Nanobody design against the CRISPR-associated endoribonuclease Cas2

An aspartate at the end of the first strand of bacterial Cas2 marked one side of this binding site. Beyond it lay a sheet of mixed hydrophobic and charged side chains, bordered by loops.

Target sequence: MMFVLVAYDISDTSRRNRVAKILSSCGERVNFSVFECEFKKAEIFRKLKRELKGAIRPKEDHVRYYPICRKCRNKISVQGYGGTTGHETVRFA

Starting nanobody: EVQLQESGGGLVQAGGSLRLSCAASGSISSNSIVGWYRQAPGKQREVVAVITPRGRLEYVDSVKGRFTISRDNAKNTVYLQMNSLKPEDTAVYYCNVIFLDGGPRYEWGKGTLVTVSS

Here is the predicted structure of the unmutated complex.
């Protein structure tokens, strides 16, 4: 099991939305520019990287992959761009 | 370990303004993602605004044109200027930093309450 934080910085809205859509199929969104992804096999991760490479313009767009330890993962679920679609995770006083 | 502390919350009339500050106890690297989140009573925490390492700004649609996120790396401080406040903006506001150097880490502030009266 591989845990990878994917951070992207893409100015073009269409390409940025495409990258977010691809990442949504394999990970949980942390914010507008970060997903935490989980892969059972390295080959699945390699396939994702190829798909993202095809969706970006390398001279303009940045996508970076950071291995992350299991206990370093984000524990707070964040609802998309202000919508509520998922689970309650953490309550704060 | 960097600690985050928000300030600037309070009670304000609809249409008013507040400026939130988030002071960090240490350096916030330029290779960090900074953001503001909010949690209304009985609701899940939602992202409000983010600054990417390259300085790109993202906002949730409901605050676009009214809120401005900014940072001052020399002061290790993140700001949220909130204008034209509405009762639905009432929430506890949290700042967050995702440090990407040296392995990803998430740091959260303790929150500051913003109450907007009608």
């Amino acid at each position: 099991m591989m845990f990878v934080l994917v951070a992207y910085d893409i100015s073009d809205t269409s390409r940025r939305n495409r990258v977010a859509k691809i990442l949504s199929s394999c990970g949980e969104r942390v914010n507008f520019s970060v997903f935490e992804c989980e892969f059972k096999k390295a080959e699945i991760f390699r396939k994702l990287k190829r798909e993202l490479k095809g969706a970006i313009r390398p001279k303009e767009d940045h996508v970076r992959y950071y291995p992350i330890c299991r206990k370093c993962r984000n524990k707070i679920s964040v609802q998309g761009y202000g919508g509520t679609t998922g689970h309650e995770t953490v309550r704060f006083a | 370990e960097v600690q985050l502390q928000e300030s600037g919350g309070g009670l304000v009339q609809a249409g008013g303004s507040l400026r939130l500050s988030c002071a960090a106890s240490g350096s916030i690297s330029s290779n960090s993602i900074v953001g503001w989140y909010r949690q209304a009573p009985g609701k899940q925490r939602e992202v409000v605004a983010v600054i990417t390492p390259r300085g790109r700004l993202e906002y949730v649609d409901s605050v676009k044109g009214r809120f401005t996120i900014s940072r001052d790396n020399a002061k290790n401080t993140v700001y949220l200027q909130m204008n034209s406040l509405k009762p639905e903006d009432t929430a506890v506001y949290y700042c967050n930093v995702i440090f990407l150097d040296g392995g990803p880490r998430y740091e959260w502030g303790k929150g500051t309450l913003v109450t907007v009266s009608s």

All structures and effects on binding described here were computed from models of the complex, and none was measured. Numbering is sequential along each chain and follows no antibody scheme. Every edit was made in the nanobody, and each mutant was compared with the template, the best design up to that point.

At the start, the binder's CDR2 loop lay against the target's Asp9 and Phe32, while CDR3 covered the target's Leu5, Glu36 and Tyr66. The binder's framework contributed too, with Tyr37 hydrogen bonding to the target's Asn31, and Arg45 and Trp108 resting on its Ile76.

1. The first mutant combined R54G and Y59W in CDR2 with L100N in CDR3. Arg54 had hydrogen bonded to the target's Asp9, His62 and Glu60 backbone, Tyr59 had grazed its Phe32, and Leu100 had rested on its Tyr66. Predicted binding was much weaker, and the model found no reliable placement. Removing the arginine side chain and making a hydrophobic contact polar were both plausible causes, but could not be separated.

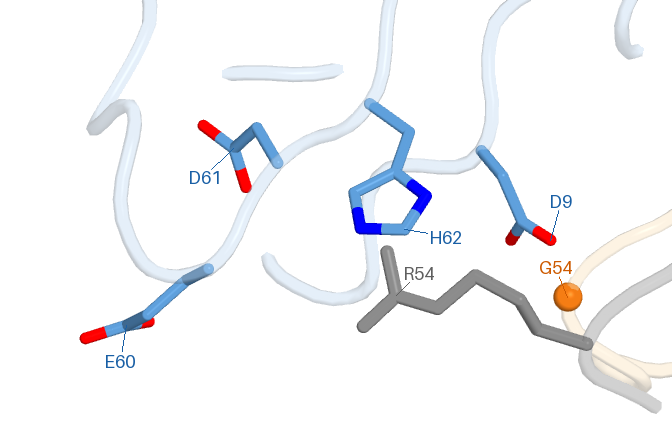
R54G overlaid on the template's pose near Asp9, Glu60 and His62, with the old side chain gray, the new residue orange and the target's residues blue. Dashes in these pictures mark polar contacts in a single prediction; some don't hold up in repeat predictions, and the text doesn't count them.

2. V50Q replaced a CDR2 valine that lay against the target's Asn31 and Phe32. The edit was predicted to stabilize the complex, and this mutant became the template. Gln50 kept that packing and added hydrogen bonds to Asn31, Ser33 and the Phe32 backbone of Cas2. Its amide probably satisfied polar groups that valine could only cover.

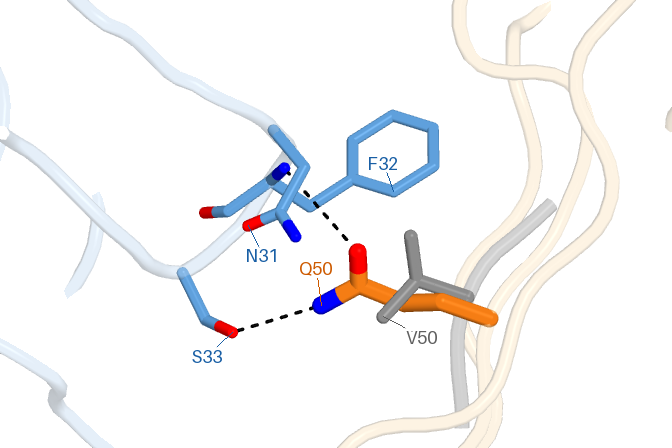
V50Q beside the target's Asn31, Phe32 and Ser33.

3. T52S removed a methyl group from a CDR2 threonine that both packed against the target's Asp9 and hydrogen bonded to it. Predicted binding was essentially unchanged, so the template stayed. Ser52 kept the hydrogen bond without the packing, suggesting that the methyl added little.

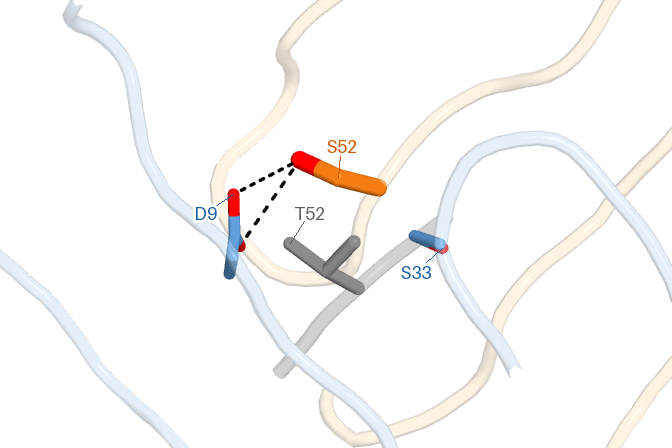
T52S near the target's Asp9 and Ser33.

4. P104D put an aspartate in place of the CDR3 proline that sat on the target's Leu5, Tyr66 and Ile68. This was predicted to destabilize the complex severely, and no dependable pose emerged. A carboxylate would have to shed water against this hydrophobic patch, which probably explained the loss, although proline may also have helped shape the loop.

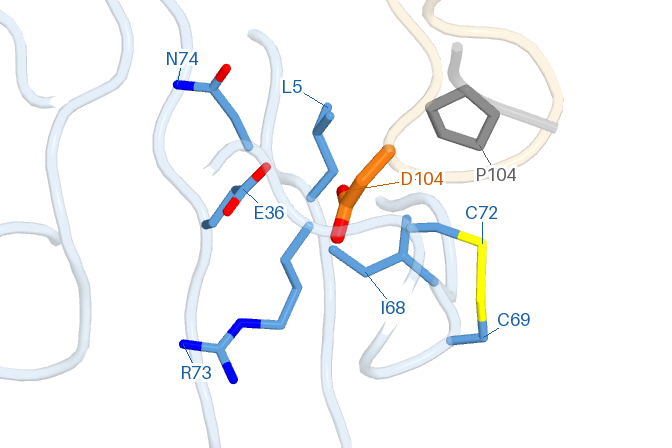
P104D overlaid on the template's pose near the target's Leu5, Glu36 and Ile68.

5. Y106K exchanged a CDR3 tyrosine that hydrogen bonded to the target's Glu36 and packed against its Leu5, Val30 and Asn74. Predicted binding was far weaker, with no convincing docked arrangement. Lysine could in principle pair with glutamate, but a flexible charged chain apparently could not stand in for a flat ring tipped with a hydroxyl.

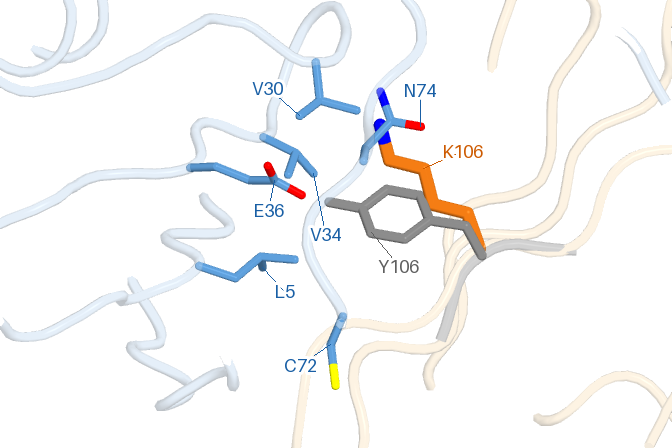
Y106K overlaid on the template's pose near the target's Leu5, Val30, Glu36 and Asn74.

6. R54N, L100F and P104E were tested together. Arg54 had engaged the target's Asp9, Glu60 and His62, Leu100 its Tyr66, and Pro104 the patch formed by Leu5, Tyr66 and Ile68. The mutant was predicted to destabilize the complex greatly and could not be placed with confidence. An acid at position 104 echoed mutant 4, though the other edits may have contributed.

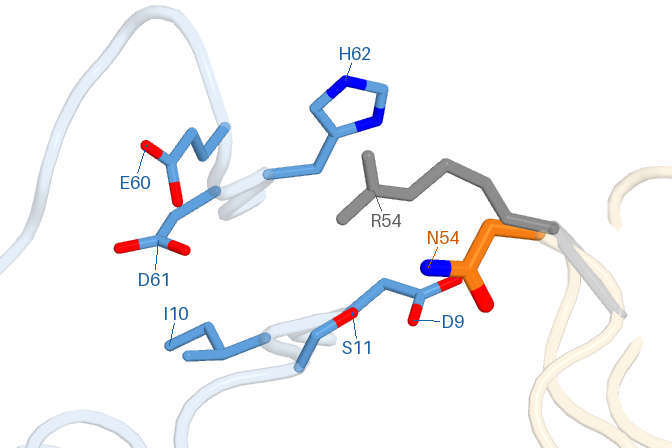
R54N overlaid on the template's pose near the target's Asp9, Glu60 and His62.

7. The next mutant joined R54N with I98S and P104F. Arg54 had formed a salt bridge with the target's Asp9, Ile98 in CDR3 had brushed its Val30, Asn31 and Val34, and Pro104 had covered the Leu5 patch. Predicted binding was weaker, and the template was retained. In a shifted pose, Asn54 hydrogen bonded to the target's Asp9 and Ser11, Ser98 made little contact, and Phe104 reached Val34 but left Ile68. The bulky ring may have displaced the loop, but no edit was isolated.

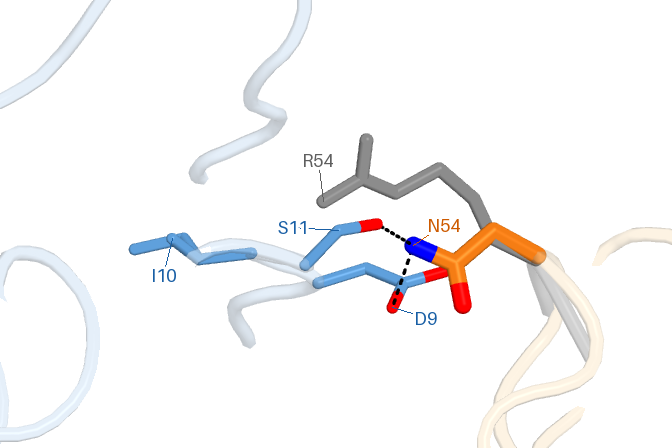
R54N near the target's Asp9, Ile10 and Ser11, with the old binder overlaid on the new pose.

8. P53I changed a CDR2 proline that only grazed the target's Asp9. Predicted binding became stronger, and the edit was carried forward. Ile53 lightly touched the target's Ala7, Asp9, Arg64 and Tyr66. Elsewhere, the binder's Ile98 settled onto Val34, while its Arg56 lost a hydrogen bond to the Ile10 backbone. Better surface filling or a freer loop might have helped, but such light contacts did not fully explain the gain.

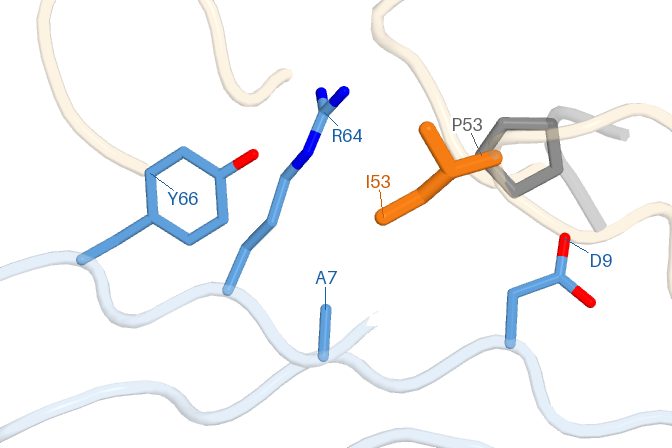
P53I facing the target's Ala7, Asp9, Arg64 and Tyr66.

9. L100T shortened the leucine lying on the target's Tyr66. It was predicted to destabilize the complex and was dropped. Thr100 still touched Tyr66, but the binder's Arg54 lost its hydrogen bond to the target's Glu60 backbone. A smaller, more polar side chain probably covered the aromatic ring less well.

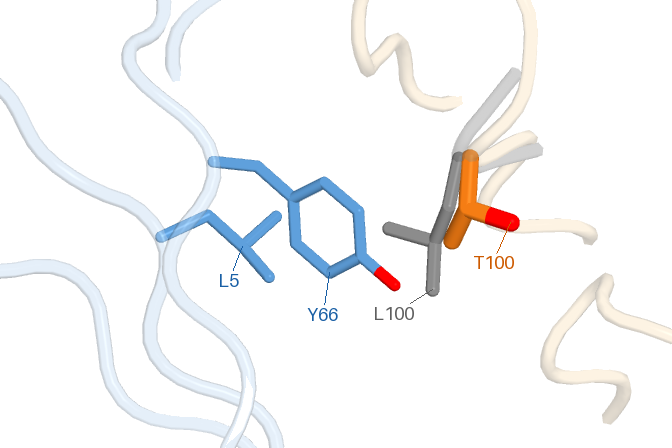
L100T beside the target's Leu5 and Tyr66.

10. This mutant combined R54D, E58D and P104V. Arg54 had contacted the target's Asp9, Glu60 and His62, Glu58 had paired with its Arg16 and touched Phe32, and Pro104 had lain on Leu5, Tyr66 and Ile68. Together the edits were predicted to stabilize the complex, and all entered the template. Asp54 kept hydrogen bonds to Asp9 (through its own backbone) and His62, and gained a salt bridge to the target's Arg64. Asp58 kept Phe32 but lost Arg16, and Val104 preserved the hydrophobic contacts. The new salt bridge may have offset the like charge of nearby Asp9, although the credit belonged to the set.

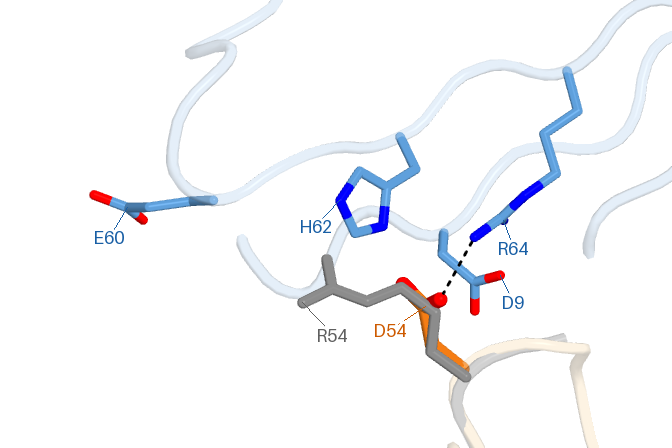
R54D among the target's Asp9, Glu60, His62 and Arg64.

11. S29P in CDR1 and G102R in CDR3 accompanied a return of T52S. Neither Ser29 nor Gly102 had touched Cas2 consistently, whereas Thr52 had hydrogen bonded to its Asp9. The result was stronger predicted binding and a new template. Ser52 kept the bond, and Pro29 and Arg102 made no lasting contact. The binder's Ile53 now packed on the target's Tyr66, and its Arg56 sat near the like-charged Arg16. These contacts left the gain largely unexplained, though a change in loop conformation was possible.

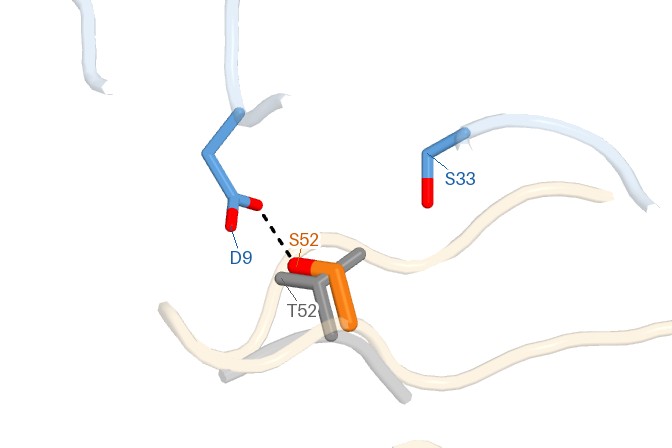
T52S beside the target's Asp9 and Ser33.

12. Y106F removed only the hydroxyl from Tyr106, which had hydrogen bonded to the target's Glu36 and lain against Arg73 and Asn74. Predicted binding was much weaker. The pose shifted, Phe106 lay on the target's Leu5, Val30 and Ile76, and the binder's Trp108 lost contact with Ile76. Taken with mutant 5, this suggested that the hydroxyl bond to Glu36 held the ring, and with it the binder, in position.

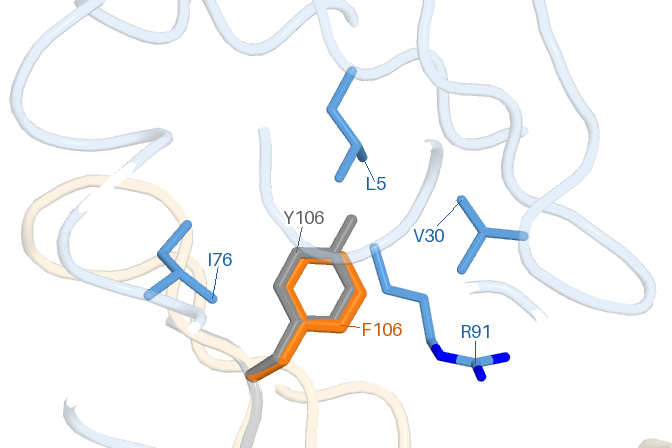
Y106F near the target's Leu5, Val30 and Ile76, with the old binder overlaid on the new pose.

13. D54R, D58L and Y106Q came next. Asp54 had paired with the target's Arg64, Asp58 had touched its Phe32, and Tyr106 had bonded to its Glu36. The combination was predicted to destabilize the complex heavily, leaving no trustworthy pose. Loss of the tyrosine was the likeliest cause, since both single edits there had been costly and earlier templates had accommodated Arg54.

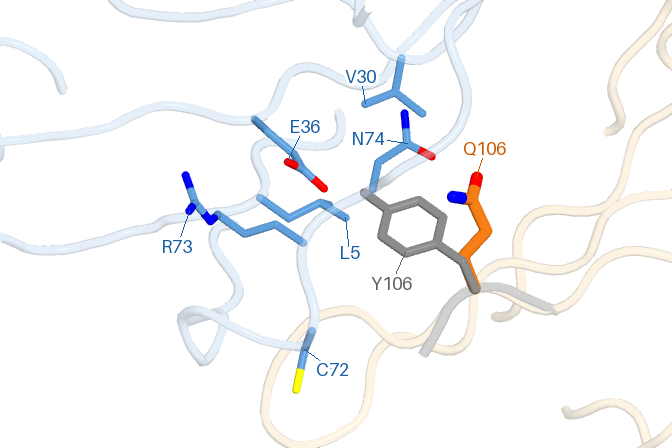
Y106Q overlaid on the template's pose near the target's Glu36, Arg73 and Asn74.

14. D54Y replaced the aspartate that contacted the target's Asp9, His62 and Arg64. Predicted binding stayed about level, and the template kept Asp54. Tyr54 preserved the backbone hydrogen bond to Asp9, packed against Asp9, His62 and Arg64, and hydrogen bonded to Arg64. The binder's Ser52 switched from the target's Asp9 to Ser33, and its Gly55 backbone picked up Asp9. These contacts apparently compensated for the lost salt bridge, so a negative charge was not required here.

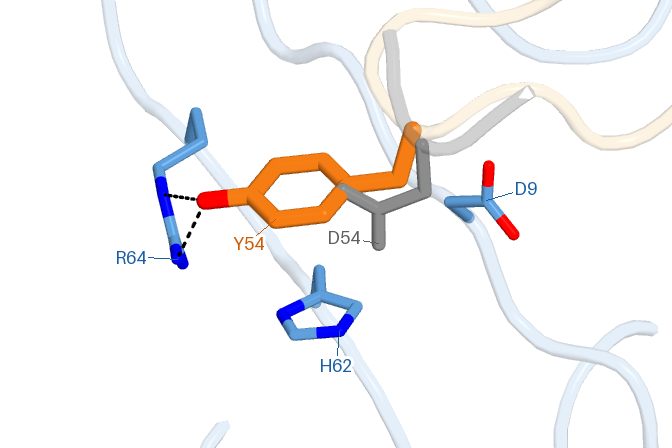
D54Y against the target's Asp9, His62 and Arg64.

15. D58I made the CDR2 residue touching the target's Phe32 hydrophobic. It had no clear effect on predicted binding and was not adopted. Ile58 also packed on Phe32, while the binder's Arg56 traded its proximity to the target's Arg16 for a salt bridge with Asp9. The position seemed to accept either polar or nonpolar packing.

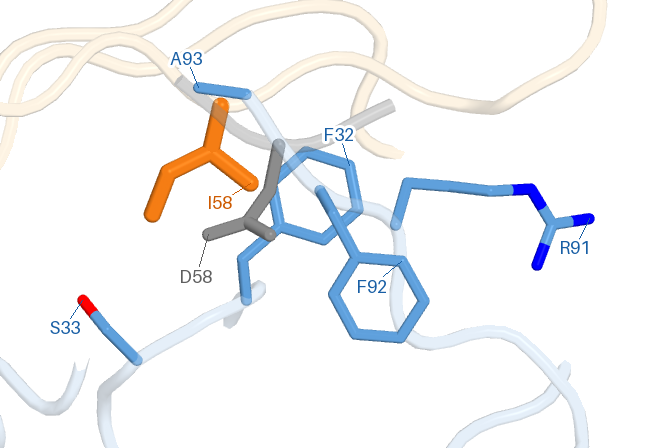
D58I beside the target's Phe32 and Ser33.

16. Y59L, I98V and L100P formed one mutant. Tyr59 had skimmed the target's Phe32, Ile98 had rested on its Val34, and Leu100 had covered Leu5 and Tyr66. Predicted binding was far weaker, and the model settled on no reliable pose. Proline may have distorted CDR3 while the shorter side chains thinned its packing, but the effects were not separable.

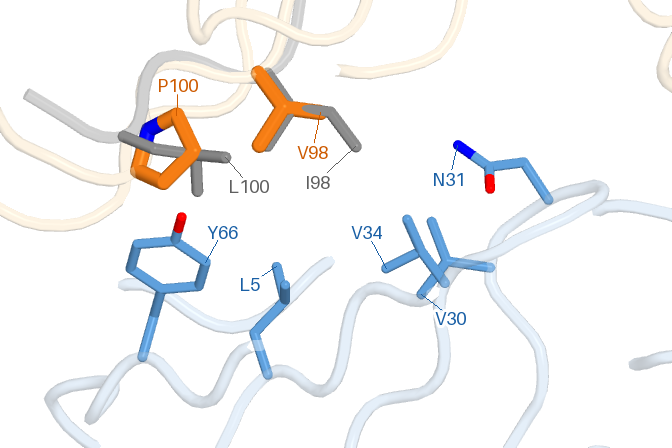
I98V and L100P overlaid on the template's pose near the target's Leu5, Val34 and Tyr66.

17. S52D, D54E and D58G all fell in CDR2. Ser52 had hydrogen bonded to the target's Asp9, Asp54 had engaged Asp9, His62 and Arg64, and Asp58 had touched Phe32. These edits were predicted to destabilize the complex sharply, and its arrangement became uncertain. Another carboxylate facing Asp9 probably caused repulsion, and glycine left no side chain for Phe32, though neither effect was tested alone.

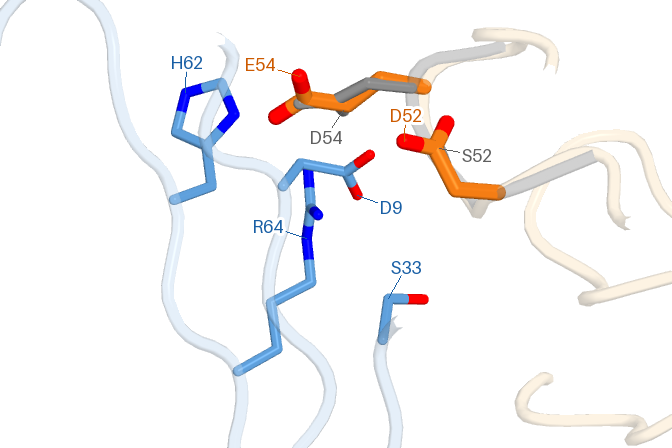
D54E and S52D overlaid on the template's pose near the target's Asp9, Ser33, His62 and Arg64.

18. D58I was combined with I98Y and L100F. Asp58 had lain on the target's Phe32, Ile98 on its Val34, and Leu100 on its Leu5 and Tyr66. Predicted binding was much weaker. Ile58 and Phe100 kept their partners, and Tyr98 hydrogen bonded to the target's Glu36 and Asn74. However, the pose shifted, and the binder lost the bonds from Gln50 to Asn31 and from Ser52 to Asp9. Since D58I alone had been neutral, the larger CDR3 rings had probably pushed CDR2 out of place.

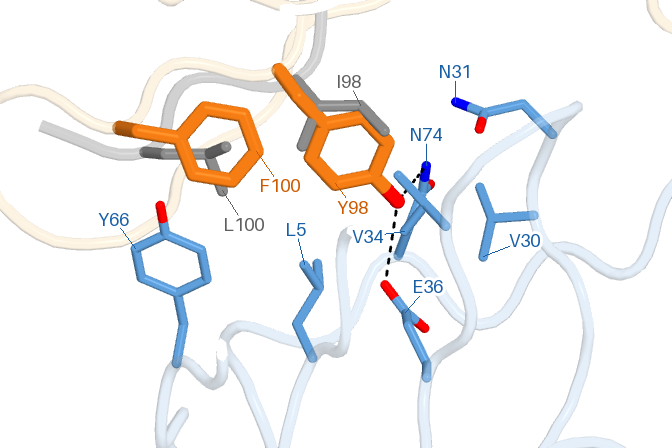
I98Y and L100F near the target's Leu5, Val30, Glu36, Tyr66 and Asn74.

The best design overall was mutant 11, carrying S29P, V50Q, T52S, P53I, R54D, E58D, G102R and P104V. Its predicted binding was much stronger than that of the starting nanobody, and its interface was modelled with confidence.

Final nanobody: EVQLQESGGGLVQAGGSLRLSCAASGSIPSNSIVGWYRQAPGKQREVVAQISIDGRLDYVDSVKGRFTISRDNAKNTVYLQMNSLKPEDTAVYYCNVIFLDRGVRYEWGKGTLVTVSS

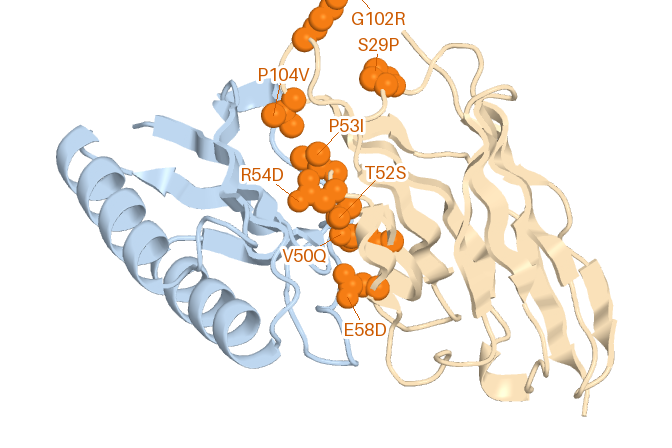
The final complex, with the target pale blue, the binder pale orange and side chains that differ from the start shown as orange spheres.

The predictions favored a binder that kept Tyr106, with both ring and hydroxyl, against the target's Glu36. Around it, they favored moderately sized nonpolar side chains: Ile98 on the target's Val34, Leu100 on Leu5 and Tyr66, and valine or proline at 104 on Leu5, Tyr66 and Ile68. In CDR2, they favored Gln50 for the polar groups from the target's Asn31 to Ser33, a small hydroxyl at 52 for Asp9, and Ile53 toward Arg64 and Tyr66. Position 54 accommodated arginine, aspartate or tyrosine, each with a backbone bond to the target's Asp9, and position 58 accepted acidic or aliphatic packing on Phe32. The framework contacts with the target's Asn31 and Ile76 persisted, though they were never edited.

The clearest things to avoid were replacing Tyr106, placing an acid at 104 and trading Leu100 for a small polar residue. On the less certain evidence of combined edits, the predictions also disfavored an acid at 52, proline at 100 and crowding CDR3 with extra aromatic rings.